Student: What surface does this antibody Fv cover on CwlK, the peptidoglycan L-alanyl-D-glutamate endopeptidase of Bacillus subtilis? Here are the sequences.

Target: EWHSQNALQDMPVPSDLHPIVKQNADALKAAAANKGIDVVITEGFRSFKEQDELYKQGRTKKGNIVTYARGGESYHNYGLAIDFALQKKDGSIIWDMEYDGNQNGKSDWLEVVEIAKTLGFEWGGDWKRFKDYPHLEMIPN

Starting design: VH: QVQLVQSGAEVKKPGASVKVSCKAFGYDFDKSIIHWVRQAPGQGLEWVGWINIYYGVKKYAQKFQGRVTMTRDTSISTAYMELSRLRSDDTAVYYCARALTSEGTPVIDVWGQGTMVTVSS VL: DIQMTQSPSSVSASVGDRVTIACRASQDIYNDLNWYQQRPGKAPQLLIYAADNLESGVPSRFSGSGSGTDFTLTINSLQPEDFATYYCQQSDSDTRTFGGGTKLEIK

Tutor: Mostly loops, with a few helical residues. The heavy chain, HC, covers a hydrophobic patch around Y75, Y78 and L80. The light chain, LC, meets Y55, R59 and R70, and both reach Y68, E73, R129 and F130. Binder residues always carry HC or LC, and unprefixed residues are the target's. Numbering is sequential along each chain. All structures and outcomes here are computed predictions, untested by experiment.

Student: LC D94 in CDR-L3 forms a salt bridge with R70. What is the binding consequence of LC D94R?

Tutor: Slightly reduced predicted binding, so the start remains the working design. Arginine pairs with D52 and hydrogen-bonds to the G71 backbone, but a long, positive side chain may sit poorly near R70.

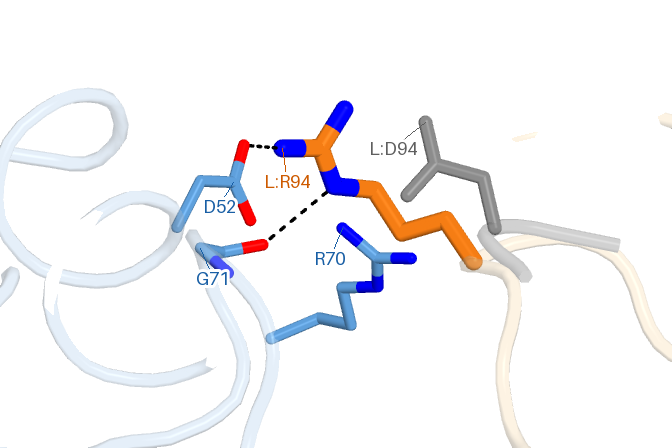
LC D94R near D52, R70 and G71, with the old side chain gray, the new one orange and target residues blue. In every panel, a dashed line is a polar contact in that particular model; the description keeps to bonds found in a majority of the models.

Student: HC T105 lies against Y68, R129 and F130, and the LC D92 backbone bonds to R70. Does HC T105I + LC D92Y gain affinity?

Tutor: No, predicted affinity is about unchanged, and neither is kept. Isoleucine touches the same partners, while tyrosine adds Y55 and R59. Lost backbone bonds from HC D30 and HC K31 to Y75 may offset that packing.

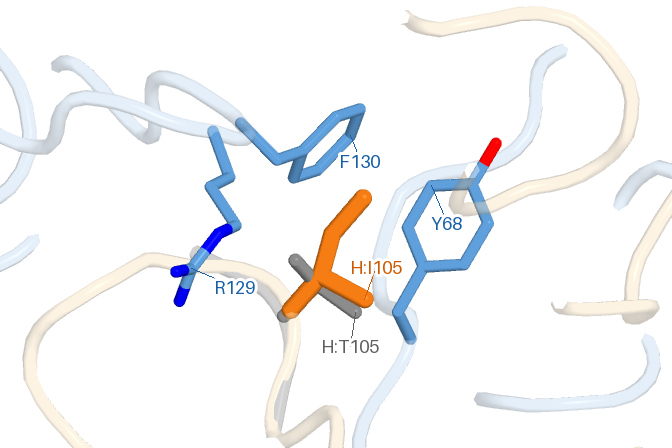
HC T105I beside Y68, R129 and F130.

Student: HC N52 in CDR-H2 rests on Y78. Would HC N52F be a step backward?

Tutor: No, a predicted step forward, and it joins the working design. Phenylalanine contacts both Y75 and Y78, whose rings probably suit an aromatic neighbour better than a small polar amide.

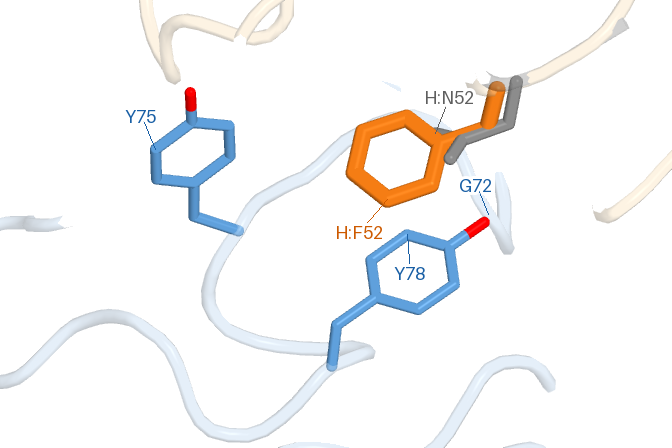
HC N52F with G72, Y75 and Y78.

Student: HC E103 now pairs with R46, bonds to S74 and touches W127, close to the like-charged D132. LC D32 bonds to Y55 and pairs with R59. Does HC E103R + LC D32F strengthen or weaken the complex?

Tutor: It weakens the modelled complex greatly and is dropped. No reliable binding arrangement emerges, so the new contacts are unknown. Removing two acidic partners of target arginines is a plausible cause, though neither substitution can be blamed alone.

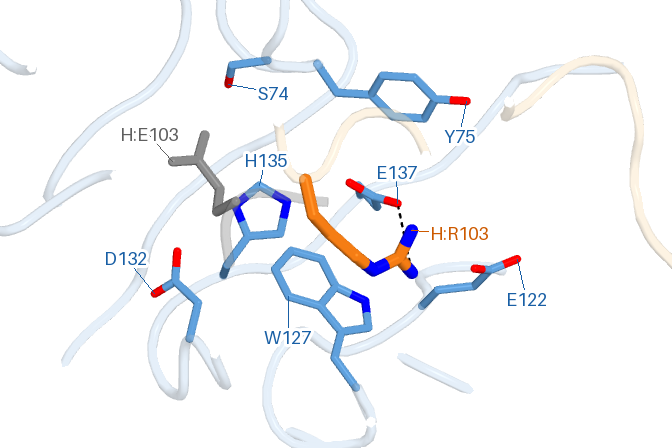
HC E103R with S74, W127 and D132.

Student: LC D94 now only grazes R70. How would you summarise LC D94G?

Tutor: Enhanced predicted binding, so it is kept. Glycine also only grazes R70, and the contacts don't explain the gain. Perhaps the loop benefits from more backbone freedom.

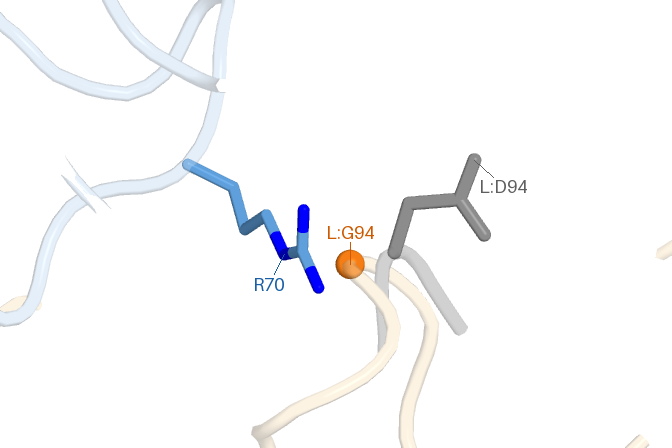
LC D94G beside R70.

Student: HC T101 touches Y75, and LC Y30 leans on R59. Does HC T101I + LC Y30S improve affinity?

Tutor: No, it reduces predicted affinity and is set aside. Isoleucine reaches E73, S74 and Y75, and serine still touches R59, but HC E103 loses its backbone bonds to R129 and F130. Extra bulk may shift CDR-H3, or serine may cover R59 less well.

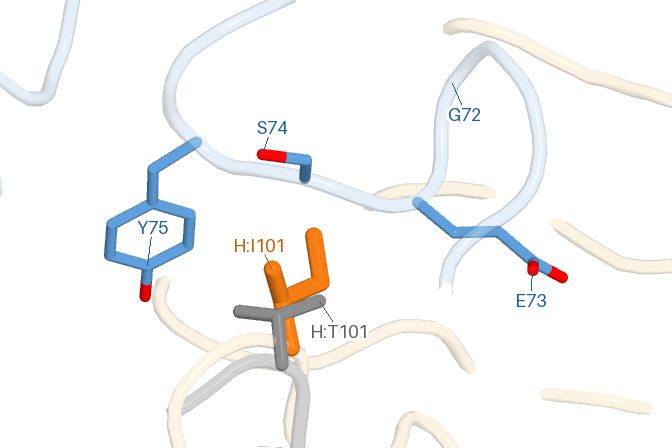
HC T101I with E73, S74 and Y75.

Student: HC G56 has no lasting contact with the target. Would HC G56I be a setback?

Tutor: No, the prediction is more like standing still, so glycine stays. Isoleucine reaches Q9, but that contact apparently adds little.

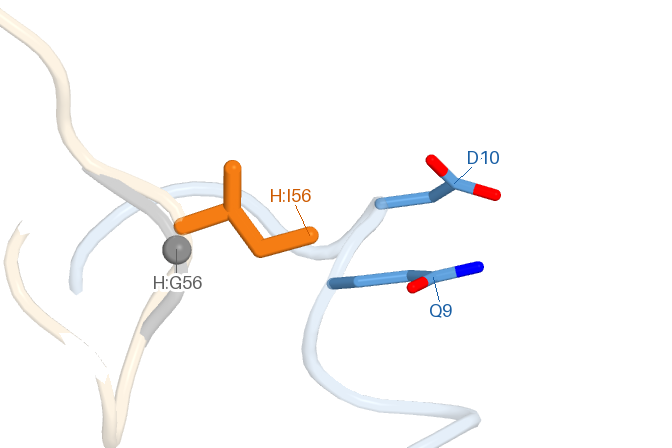
HC G56I near Q9 and D10.

Student: HC E103 now touches K128, bonds to its backbone, and makes backbone-to-backbone bonds with R129 and F130. Does HC E103Y strengthen or weaken binding?

Tutor: Neither, as modelled, and glutamate stays. Tyrosine lies against K128 and R129 and preserves the bonds to R129 and F130. The main chain may do much of the work here.

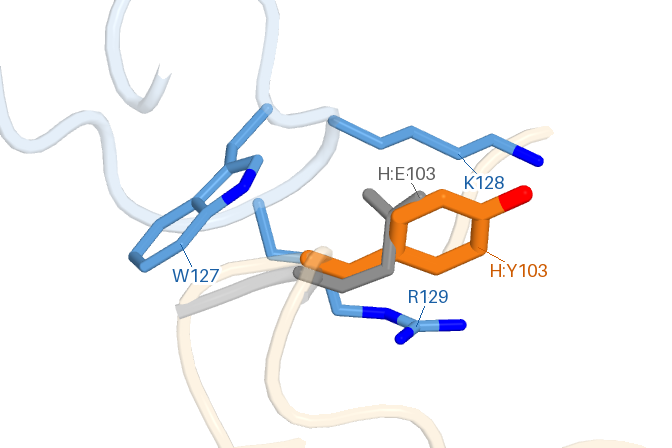
HC E103Y with W127, K128 and R129.

Student: LC G94 just brushes R70. What does LC G94P do to binding?

Tutor: It reduces predicted binding, so glycine remains. Proline makes fuller contact with R70, but its ring restricts the backbone, consistent with this loop needing freedom.

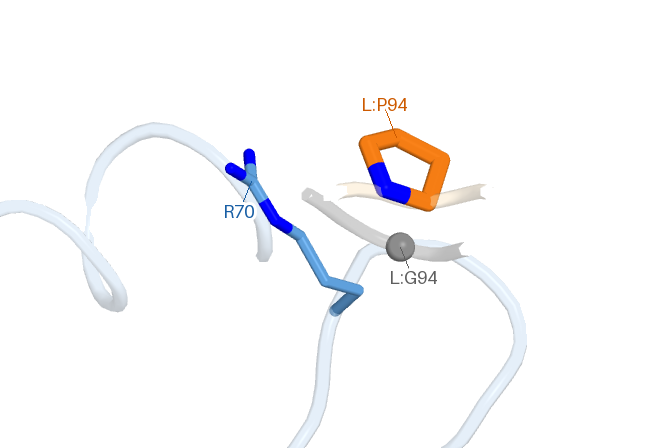
LC G94P beside R70.

Student: HC K58 hardly reaches L8, while LC Y49 covers R129 and F130. Is HC K58F + LC Y49H a gain-of-affinity variant?

Tutor: No, computed affinity falls, and both are dropped. Phenylalanine touches D10 and makes a backbone bond with A7, while histidine keeps only R129. Losing aromatic packing on F130 may contribute.

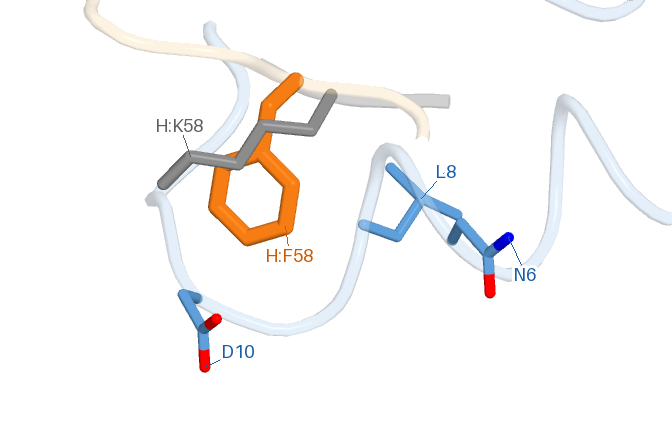
HC K58F near N6, L8 and D10.

Student: HC D28 has no stable target partner. LC D92 pairs with R59 and bonds through its backbone to R70. Would HC D28N + LC D92Y be a step backward?

Tutor: No, a slight predicted step forward, and both are kept. Asparagine still has no steady contact. Tyrosine retains the R70 bond and trades the salt bridge for packing against Y55 and R59. That may help, but the earlier pair containing LC D92Y is neutral, so credit is uncertain.

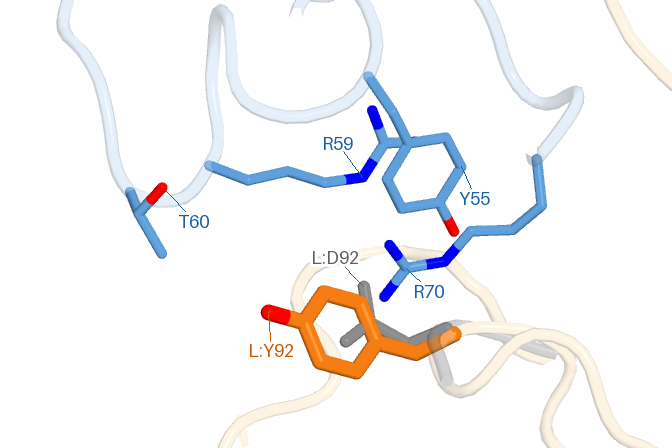
LC D92Y with Y55, R59, T60 and R70.

Student: HC F52 sits against Y75 and Y78. Does the reversal, HC F52N, strengthen or weaken the complex?

Tutor: It weakens the predicted complex, so phenylalanine stays. Asparagine holds only Y78, supporting the idea that spanning both tyrosines matters.

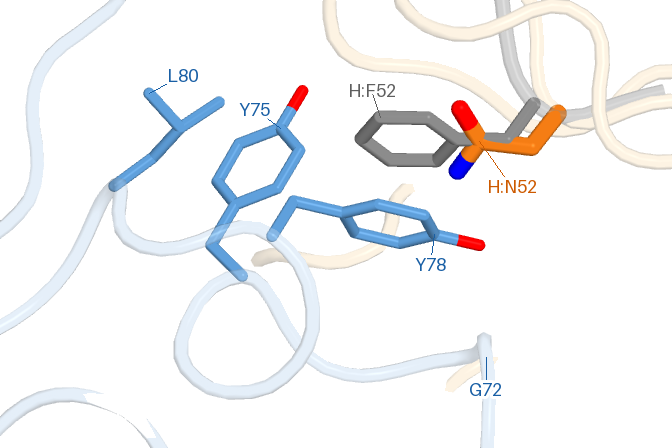
HC F52N with Y75, Y78 and L80.

Student: HC D30 grazes I139, and HC T101 contacts E73 and Y75. What is the consequence of HC D30L + HC T101S?

Tutor: Essentially unaltered predicted binding, so the working design stands. Leucine settles on I139 and serine bonds to the E73 backbone. Packing lost around R129 and F130 may cancel those gains.

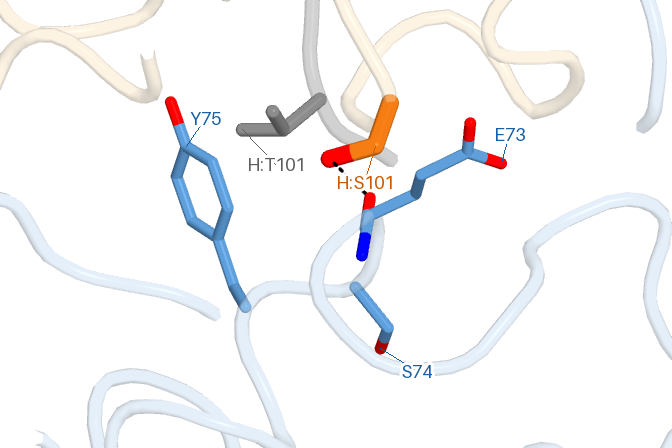
HC T101S beside E73, S74 and Y75.

Student: HC S102 touches W127, and HC T105 meets Y68, R129 and F130. Does HC S102F + HC T105I raise affinity?

Tutor: No, expected affinity drops, and neither is kept. Phenylalanine contacts S74, Y75, W127, H135 and E137, and isoleucine retains threonine's partners. However, LC Y49, LC A50 and LC N53 all lose F130, suggesting that a bulkier CDR-H3 disturbs the neighbouring fit.

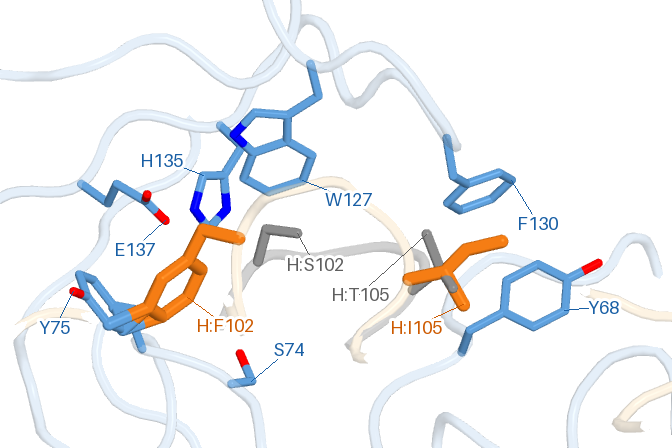
HC S102F + HC T105I with Y68, Y75, W127 and F130.

Student: HC I33 rests on E73, and HC T101 on E73 and Y75. Would HC I33H + HC T101S set the binder back?

Tutor: No, it is a predicted step forward, and both enter the working design. Histidine keeps the E73 contact and bonds to the G72 backbone, while serine bonds to the E73 backbone. Polar groups probably suit this stretch of main chain, though neither substitution is assessed alone.

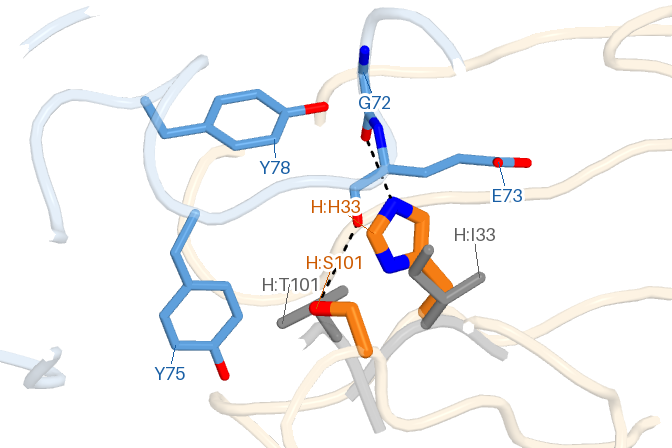
HC I33H + HC T101S with G72, E73, Y75 and Y78.

Student: HC Y55 nestles among M11, P14, Y78 and L80, and HC S102 hydrogen-bonds to W127 and E137. Does HC Y55F + HC S102H tighten or loosen binding?

Tutor: It loosens predicted binding and is dropped. Phenylalanine adds P12, and histidine still bonds to W127 and E137. Yet HC S101 loses its bond to E73 and HC E103 loses K128, so bulk at HC position 102 may again displace the loop.

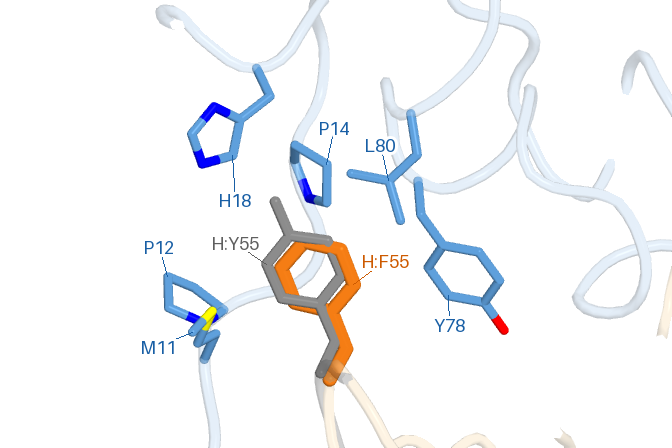
HC Y55F among M11, P12, P14, Y78 and L80.

Student: HC K31 pairs with E122, touches I139 and bonds through its backbone to Y75. LC Y49 covers R129 and F130. How does HC K31Y + LC Y49D affect binding?

Tutor: Predicted binding is reduced, so neither stays. Tyrosine keeps the backbone bond and contacts Y75, L80, I139 and P140, while aspartate pairs with R129 and touches F130. The E122 salt bridge disappears, and HC Y54 loses L80 and I139, perhaps crowded out by the new ring. Removing the LC Y49 ring may also cost something.

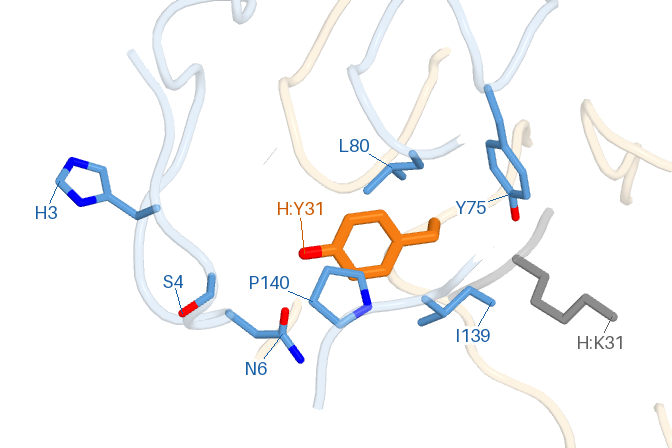
HC K31Y with Y75, L80, I139 and P140.

Student: Which design ranks highest overall?

Tutor: The one carrying HC D28N + HC I33H + HC N52F + HC T101S + LC D92Y + LC D94G. Its predicted binding is far better than the start's, and its interface is modelled with confidence.

Final design: VH: QVQLVQSGAEVKKPGASVKVSCKAFGYNFDKSHIHWVRQAPGQGLEWVGWIFIYYGVKKYAQKFQGRVTMTRDTSISTAYMELSRLRSDDTAVYYCARALSSEGTPVIDVWGQGTMVTVSS VL: DIQMTQSPSSVSASVGDRVTIACRASQDIYNDLNWYQQRPGKAPQLLIYAADNLESGVPSRFSGSGSGTDFTLTINSLQPEDFATYYCQQSYSGTRTFGGGTKLEIK

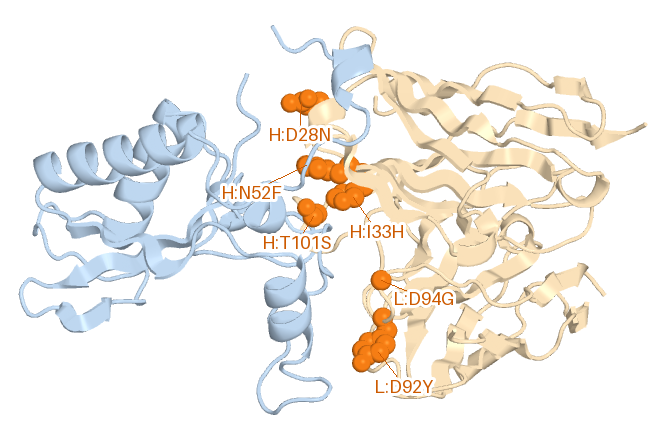
The whole final complex, with the target pale blue, the binder pale orange and side chains that differ from the start as orange spheres.

Student: What does this target want from a binder?

Tutor: The predictions favor hydrophobic cover over Y75, Y78 and L80, supplied by HC F52 alongside HC Y54, HC Y55 and HC V57. HC F52 and the flexible LC G94 have the clearest support, from single substitutions. Paired substitutions suggest hydrogen-bonding side chains at HC H33 and HC S101 for the G72 and E73 backbone and, more tentatively, a ring at LC Y92.

The favored design also matches charges: HC K31 with E122, LC R96 with E73, LC D32 with R59, and HC D109 and LC E55 with R129. It keeps LC Y49 against R129 and F130.

The predictions argue against arginine or proline at LC position 94. With less certainty about individual blame, they disfavor enlarging HC positions 101 and 102, replacing LC Y49, and especially HC E103R + LC D32F. Added contacts often bring no predicted benefit when existing ones are lost.